Designing a helical minibinder against a Vibrio lipoprotein

The chemical problem at this site on a Vibrio lipoprotein was one of mixed surfaces. Strands and loops placed greasy valine, isoleucine and leucine side chains beside glycines, polar groups and charges of both signs. A binder had to cover the nonpolar parts without stranding polar atoms that would otherwise bond to water.

Target sequence: MKKIIALTFVTLALAGCGQKEVKKVETPKVKSPICDSTANMPGGWQATEVTPDIHQALKLVMSHMDTSSKLAGIVSVHSQVVNGINYAIEYRLSDNTVWHVIVYRSLKGEYAISQPPQPGPICQ

Starting binder sequence: SAEQEARDEEEARRLAEEARELQAELAELFAEFRRLKRARDAGEGSPEEVAESERRLREHKERFQGRQRKLFAFMEEVRARQ

Backbone model:
């Protein structure tokens, strides 16, 4: 019984198919904690509950989006205290795309988009 | 009334300032933790330094979150009165 088979096995195993296969397509379902280094994102961003402020913020956001899709869900919310509150909101549209935006809420309850809507989750 | 609105706005501003001070301190502690963690991952520094830095970070985060909750509760109370 010769060892020729063992040598052939080694060399044949390298015949140009050594690439790691991507086993499955990445689903657009997110939701590991975004920026989950204990402080989430620099600047003291904290995960927060969906509140009436968030619904008002998203009403403004949707009025500025150039799309026929509608808001279908809220994926995550983070807040940061400034002279007011910055809300970082991940949301899903009816076409099943995920987007994120930053909306400023003044202390008096006025809203402005501070970072325009961008596709994808906040943290990659 | 206009006088009540002015007092509410001033109180919200004061609570926001206090929260921002803690938030800035938290950012500094986080930067230090990241630096110590990187050094430890590179085989330098001590595990005790990282653990202490992490403890300070956790304690300060709780203080910041407490102040942030006070600010949010106050803003919600004001909105509900209007």
């Amino acid at each position: 019984m010769k060892k020729i088979i063992a040598l052939t096995f080694v060399t044949l195993a390298l015949a140009g198919c050594g690439q790691k296969e991507v086993k499955k397509v990445e689903t657009p379902k997110v939701k590991s904690p975004i920026c989950d280094s204990t402080a989430n994102m620099p600047g003291g961003w904290q995960a927060t509950e969906v509140t009436p402020d968030i619904h008002q913020a998203l009403k403004l956001v949707m009025s500025h989006m150039d799309t026929s899709s509608k808001l279908a869900g809220i994926v995550s919310v983070h807040s940061q205290v400034v002279n007011g509150i910055n809300y970082a909101i991940e949301y899903r549209l009816s076409d099943n795309t995920v987007w994120h935006v930053i909306v400023y809420r003044s202390l008096k309850g006025e809203y402005a988009i501070s970072q325009p809507p961008q596709p994808g989750p906040i943290c990659q | 009334s206009a006088e009540q609105e002015a007092r509410d706005e001033e109180e919200a501003r004061r609570l926001a300032e206090e929260a921002r001070e803690l938030q800035a301190e938290l950012a500094e502690l986080f930067a230090e933790f990241r630096r110590l963690k990187r050094a430890r991952d590179a085989g330098e520094g001590s595990p005790e330094e990282v653990a202490e830095s992490e403890r300070r970070l956790r304690e300060h985060k709780e203080r910041f979150q407490g102040r942030q909750r006070k600010l949010f509760a106050f803003m919600e109370e004001v909105r509900a009165r209007q």

Every structure and outcome here was computed, and none was measured. The starting binder presented two helices, which met around the target's V81. All mutations were in the binder, and each mutant was built from the best design so far and compared with it.

The first mutant combined Q68V, M75Y and R79L, and its predicted grip on the target loosened greatly. Binder Q68 had hydrogen bonded to target S79, M75 had rested against target I85 and R105, and R79 had touched target P52. Valine could not have kept that hydrogen bond, but with no reliable pose and three simultaneous changes, the cause stayed open.

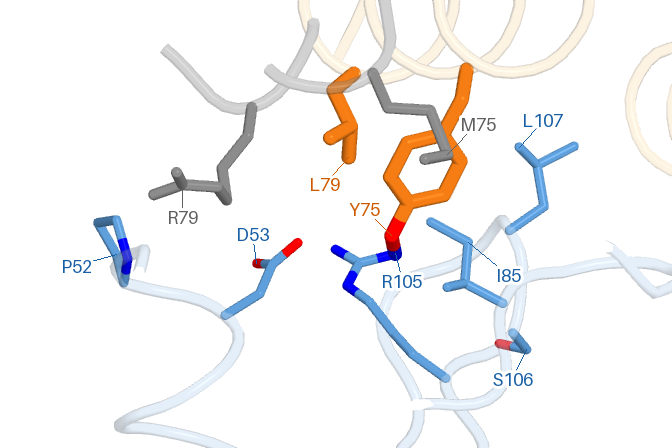
M75Y and R79L near target P52, D53, I85 and R105, with old side chains in gray, new ones in orange and target residues in blue. Here and below, any dashes link polar atoms that lie close in one sampled model; the description keeps to bonds found in a majority of the models.

L71M produced far looser binding in the model. The leucine in the second helix had sat against target V81, and the mutant could not be placed with confidence. Methionine is also hydrophobic but longer and more flexible, so greasiness alone was apparently not enough here.

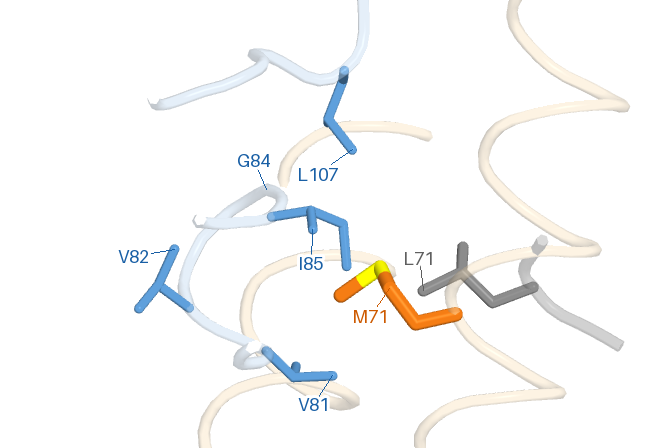
L71M beside target V81, V82, G84 and I85.

A12G appeared to boost predicted binding and was carried forward. The alanine in the first helix had leaned on target L107, which glycine only grazed, while binder R79 gained a salt bridge to target D53. Glycine usually costs helix stability, and the local contact did not explain the gain. Removing the methyl group may have let the binder settle differently.

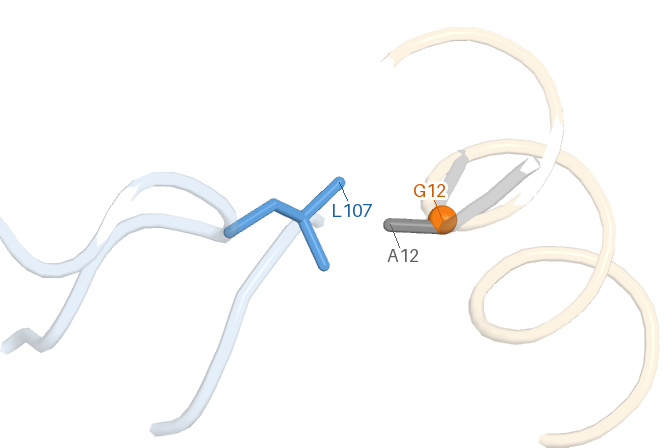
A12G near target L107, with the old binder laid onto the new pose.

With Q68H and L71H introduced, the computed affinity rose, and both were kept. H68 preserved the glutamine's hydrogen bond to target S79 and lay against target Q46 and V81. H71 covered V81 as leucine had, and added a hydrogen bond to the backbone of target G84. Histidine offers a flat face and polar nitrogens, which plausibly suited a valine with polar surroundings, though neither mutation was tested alone. The pose also shifted: binder R20 let go of target V81 and V82, while binder E5, A16 and F64 picked up target K108, V82 and G44, respectively.

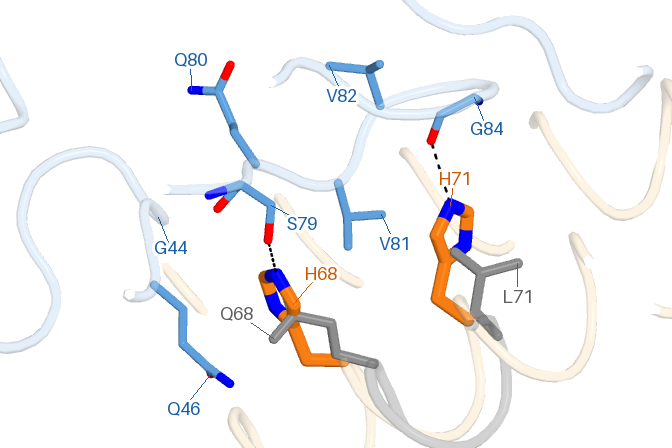
Q68H and L71H among target Q46, S79, V81 and G84.

The mutant carrying R13Q, V78H and Q82L was predicted to bind much less avidly than the best design so far. Binder R13 had only brushed target N83, whereas V78 had contacted target L107 and K108, and binder Q82 had also met K108. Disturbing that end of the interface was a possible cause, but there was no trustworthy pose to check it against.

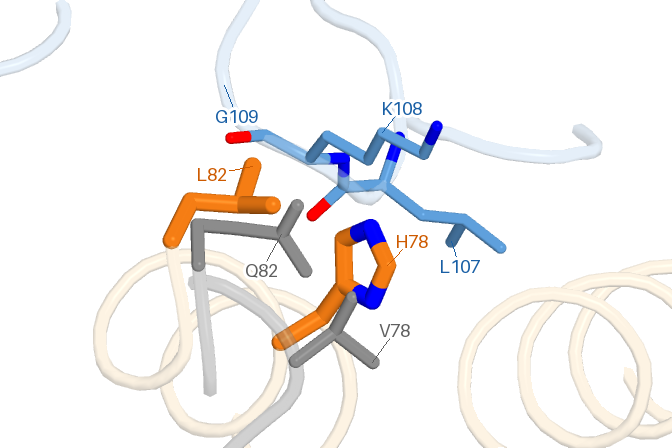
V78H and Q82L near target L107, K108 and G109, with the mutant laid onto the earlier design's pose.

For F30Y, the modelled grip tightened, and the tyrosine stayed. Both rings lay along target T38, A39 and N40, so the contacts did not account for the improvement. A hydroxyl may simply have made the ring a better neighbour for this fairly polar loop.

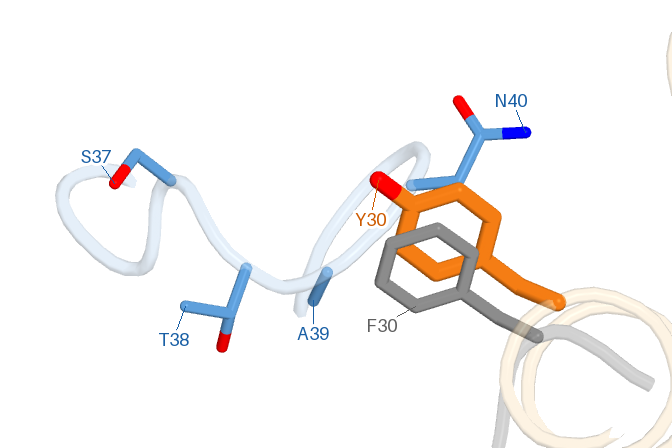
F30Y beside target S37, T38, A39 and N40.

K61V gave looser predicted binding. The lysine had reached from the second helix to target N40, while valine scarcely met N40 or M41. Binder R34 also lost a hydrogen bond to the backbone of target T38. Valine was probably too short, and its branched shape is less comfortable in a helix.

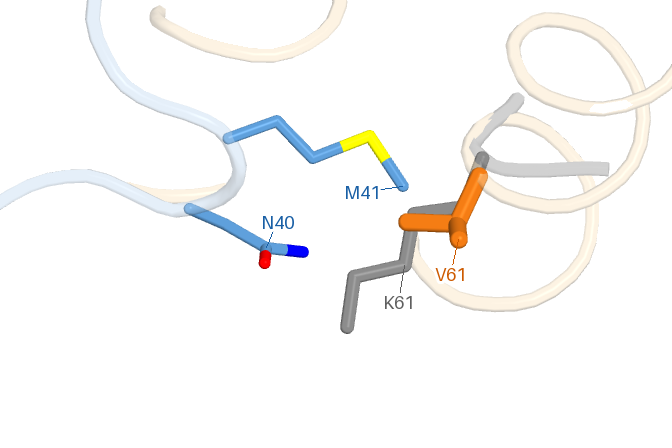
K61V near target N40 and M41.

E9N with F72Y appeared neutral in the predictions, and neither was adopted. Binder E9 had hydrogen bonded to target N83, and N9 did so through its backbone. Binder F72 had contacted target I85 and Y87, while Y72 lay against target D53 instead. Either both exchanges mattered little or they cancelled.

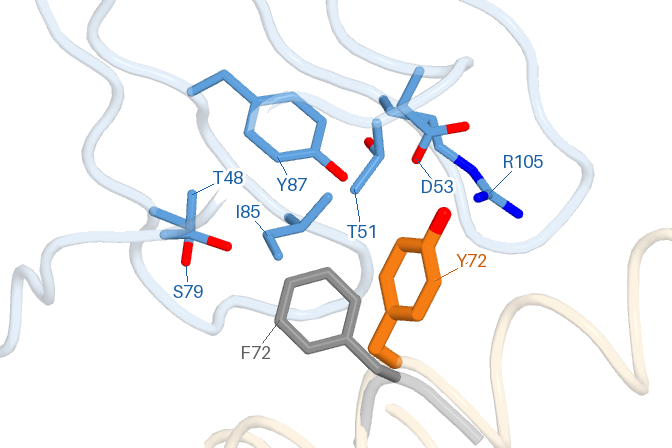
F72Y among target D53, I85, Y87 and R105.

With E9L, Q23D and R67F in place, the predicted affinity rose, and all three were retained. L9 still bonded to target N83, using its backbone. Binder Q23 had hydrogen bonded to the backbone of target M41, whereas D23 bonded to the backbone of target G43 and G44 and nestled against both. Glycines leave their backbone accessible, which would suit a short carboxylate. Binder R67 had made no lasting contact, but F67 added a ring against target V81.

Binder Y30 also gained target S37, while binder R34, K61 and F64 lost contacts with target T38, N40 and M41, respectively. This comparison could not divide the credit among the mutations.

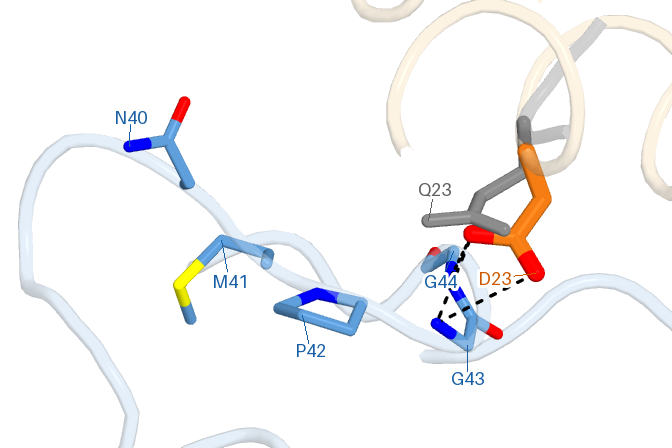
Q23D beside target M41, P42, G43 and G44.

The F72N and V78P mutant was expected to bind far less avidly than the best design so far. Position 72 made only glancing contacts before and after, but P78 gave up the valine's hold on target L107 and K108. The salt bridge from binder E76 to target R105 also disappeared. Proline lacks the backbone NH that a helix needs, making it the natural suspect, although it was not tested alone.

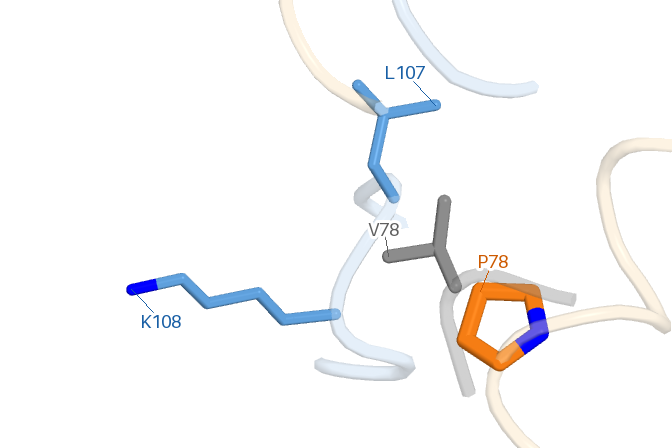
V78P near target L107 and K108.

For D23L, the computed grip loosened sharply. Leucine still touched target G43 but lost the aspartate's hydrogen bonds to G43 and G44. Further away, binder L9 and Y30 lost their contacts with target N83 and S37. A hydrocarbon side chain presumably covered backbone groups that it could not satisfy.

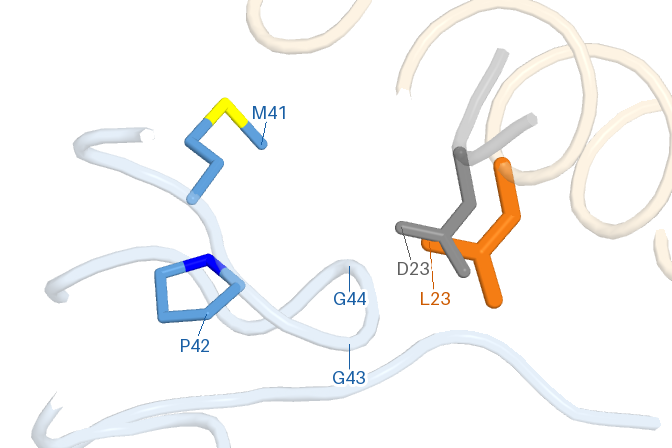
D23L beside target P42, G43 and G44.

M75Q produced looser binding in the model. The methionine had spread across target G84, I85 and R105, with its backbone hydrogen bonded to R105. Glutamine still touched R105 and found a hydrogen bond to target D53, but lost the rest, and binder E76 lost its salt bridge. The new polar bond apparently did not repay the missing nonpolar cover.

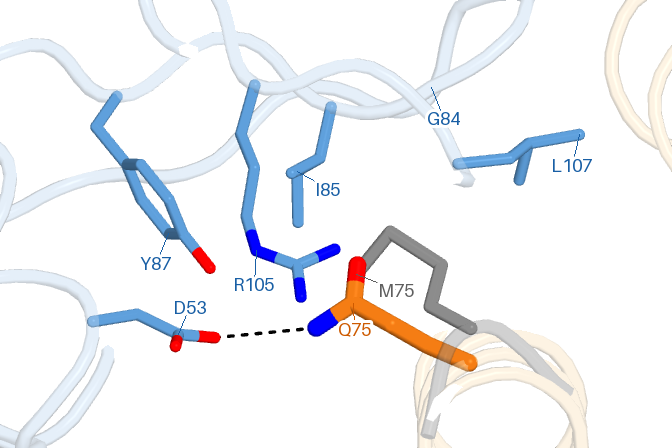
M75Q among target D53, G84, I85 and R105.

G12A with H71K appeared to compromise predicted binding severely. The binder took a different pose, in which neither new residue kept a stable contact. G12 had only skimmed target V82, N83 and L107, but H71 had both covered target V81 and bonded to the backbone of target G84. A flexible, charged lysine was probably a poor stand-in for that ring, though the restored alanine could also have contributed.

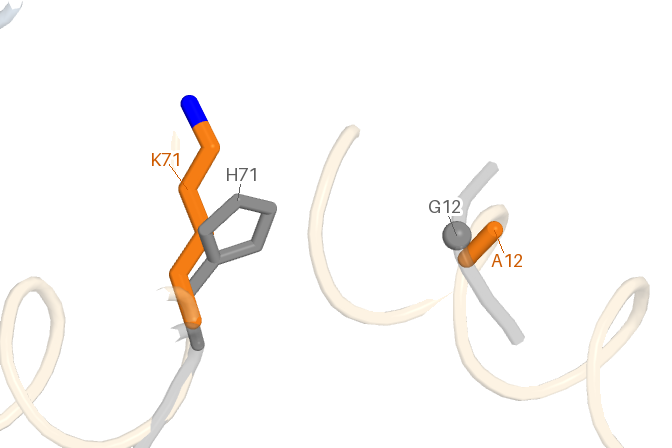
H71K and G12A, with the old binder laid onto the new pose.

With A16L introduced, the modelled affinity fell. Alanine had touched target V82, and leucine reached both V81 and V82, but binder L9 and Y30 lost target N83 and S37. The added bulk may have nudged the first helix out of place, so more local contact did not mean a better overall fit.

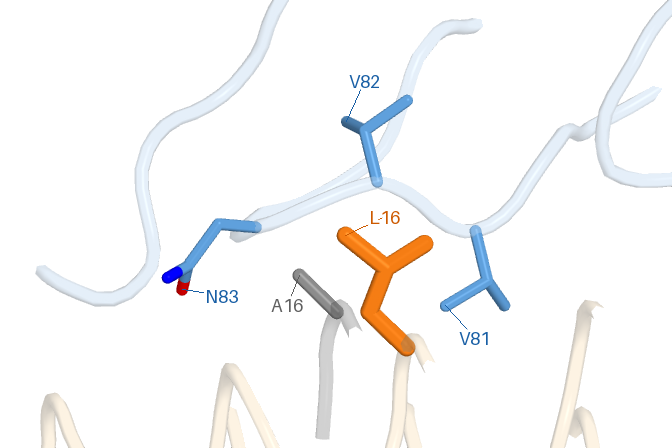
A16L beside target V81, V82 and N83.

The A19G and F64H mutant was predicted to bind less avidly than the best design so far. Glycine gave up the alanine's contact with target V81, while histidine lay on target G44 and Q46 as phenylalanine had. The missing methyl group was the more visible change, but the more polar ring could have shared the blame.

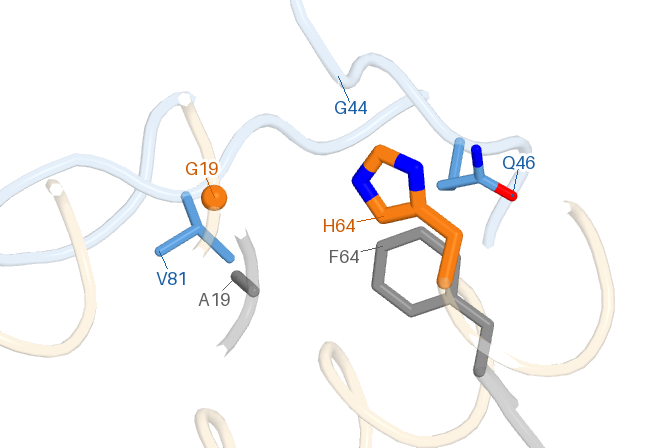
F64H and A19G near target G44, Q46 and V81.

For Y30W, the predicted grip neither tightened nor loosened, so tyrosine remained. Tryptophan kept the contact with target N40 and dropped the one with target S37. Like tyrosine, it is an aromatic with a polar group, which may be why it served about as well.

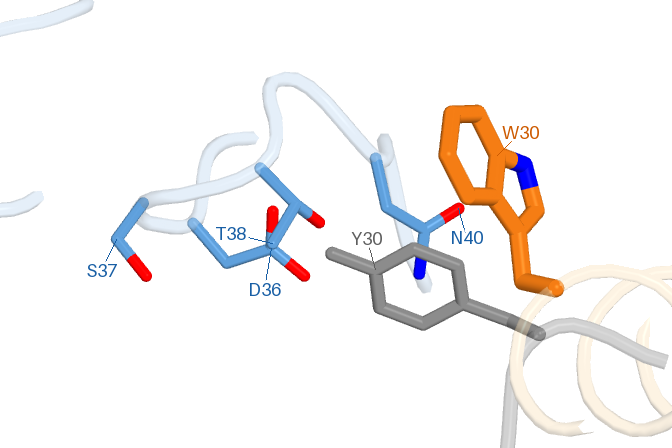
Y30W beside target S37, T38 and N40.

D23N gave looser computed binding. Asparagine kept the hydrogen bonds to the backbone of target G43 and G44, but no longer sat snugly on G44, and the binder's contacts with target N83 and S37 were lost. Taken with the larger drop for leucine, this suggested that hydrogen bonding mattered here and that a charged carboxylate did it better than an amide.

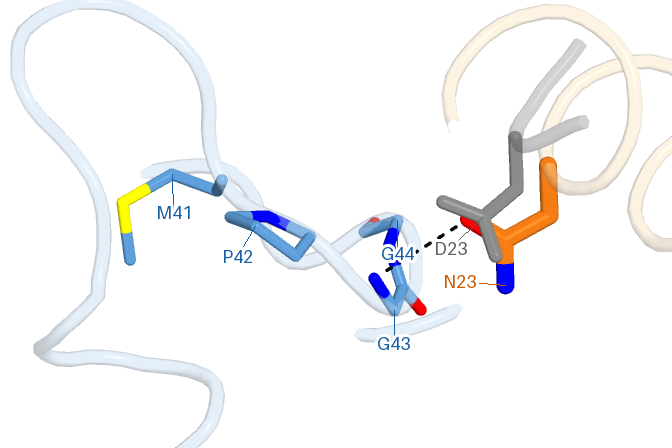
D23N beside target P42, G43 and G44.

F67K appeared to compromise binding in the predictions. The ring's contact with target V81 vanished and the pose shifted, bringing binder F72 against target I85 and Y87. Lysine, like the original arginine, found no steady partner, which suggested that this position was better used for nonpolar cover than for a positive charge.

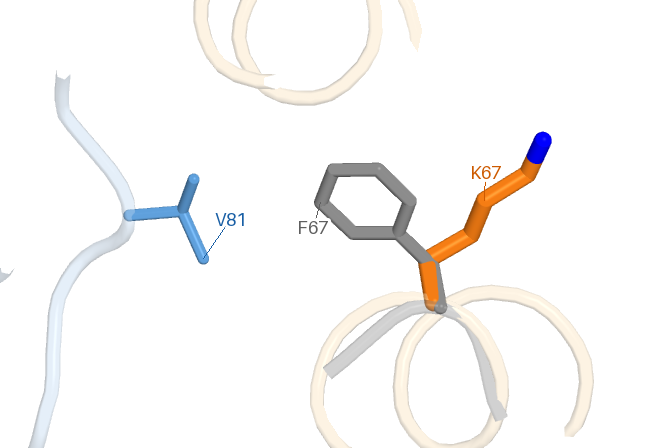
F67K near target V81.

The overall best design was therefore the one reached with E9L, Q23D and R67F, which also carried A12G, Q68H, L71H and F30Y. It had a confidently modelled interface and was predicted to bind far better than the starting binder.

Final binder sequence: SAEQEARDLEEGRRLAEEARELDAELAELYAEFRRLKRARDAGEGSPEEVAESERRLREHKERFQGFHRKHFAFMEEVRARQ

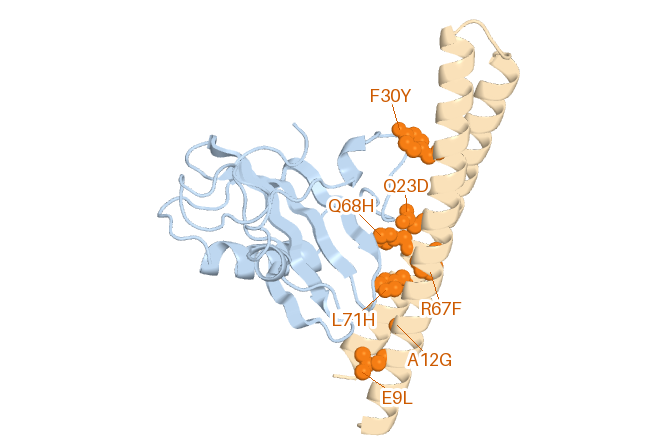
The whole final complex, with the target in pale blue, the binder in pale orange and side chains that differ from the start as orange spheres.

The predictions favored a binder that surrounded target V81 with A19, F67, H68 and H71, the histidines also hydrogen bonding to target S79 and the G84 backbone. They favored aspartate at binder position 23 for the target's G43 and G44 backbone, tyrosine or tryptophan at 30 near target N40, and methionine at 75 across target I85 and R105. Small residues suited binder positions 12 and 16, and the long lysine suited 61. Binder F64 covered target G44 and Q46, V78 met target L107 and K108, and E5, E76 and R79 formed salt bridges with target K108, R105 and D53, respectively, though these were not tested individually.

The predictions argued against leucine or asparagine at binder position 23, extra bulk at 16, valine at 61, lysine at 67, glutamine at 75 and, in the starting design, methionine at 71. Lysine at 71, glycine at 19 and proline at 78 also looked worth avoiding, although each was seen only alongside another mutation.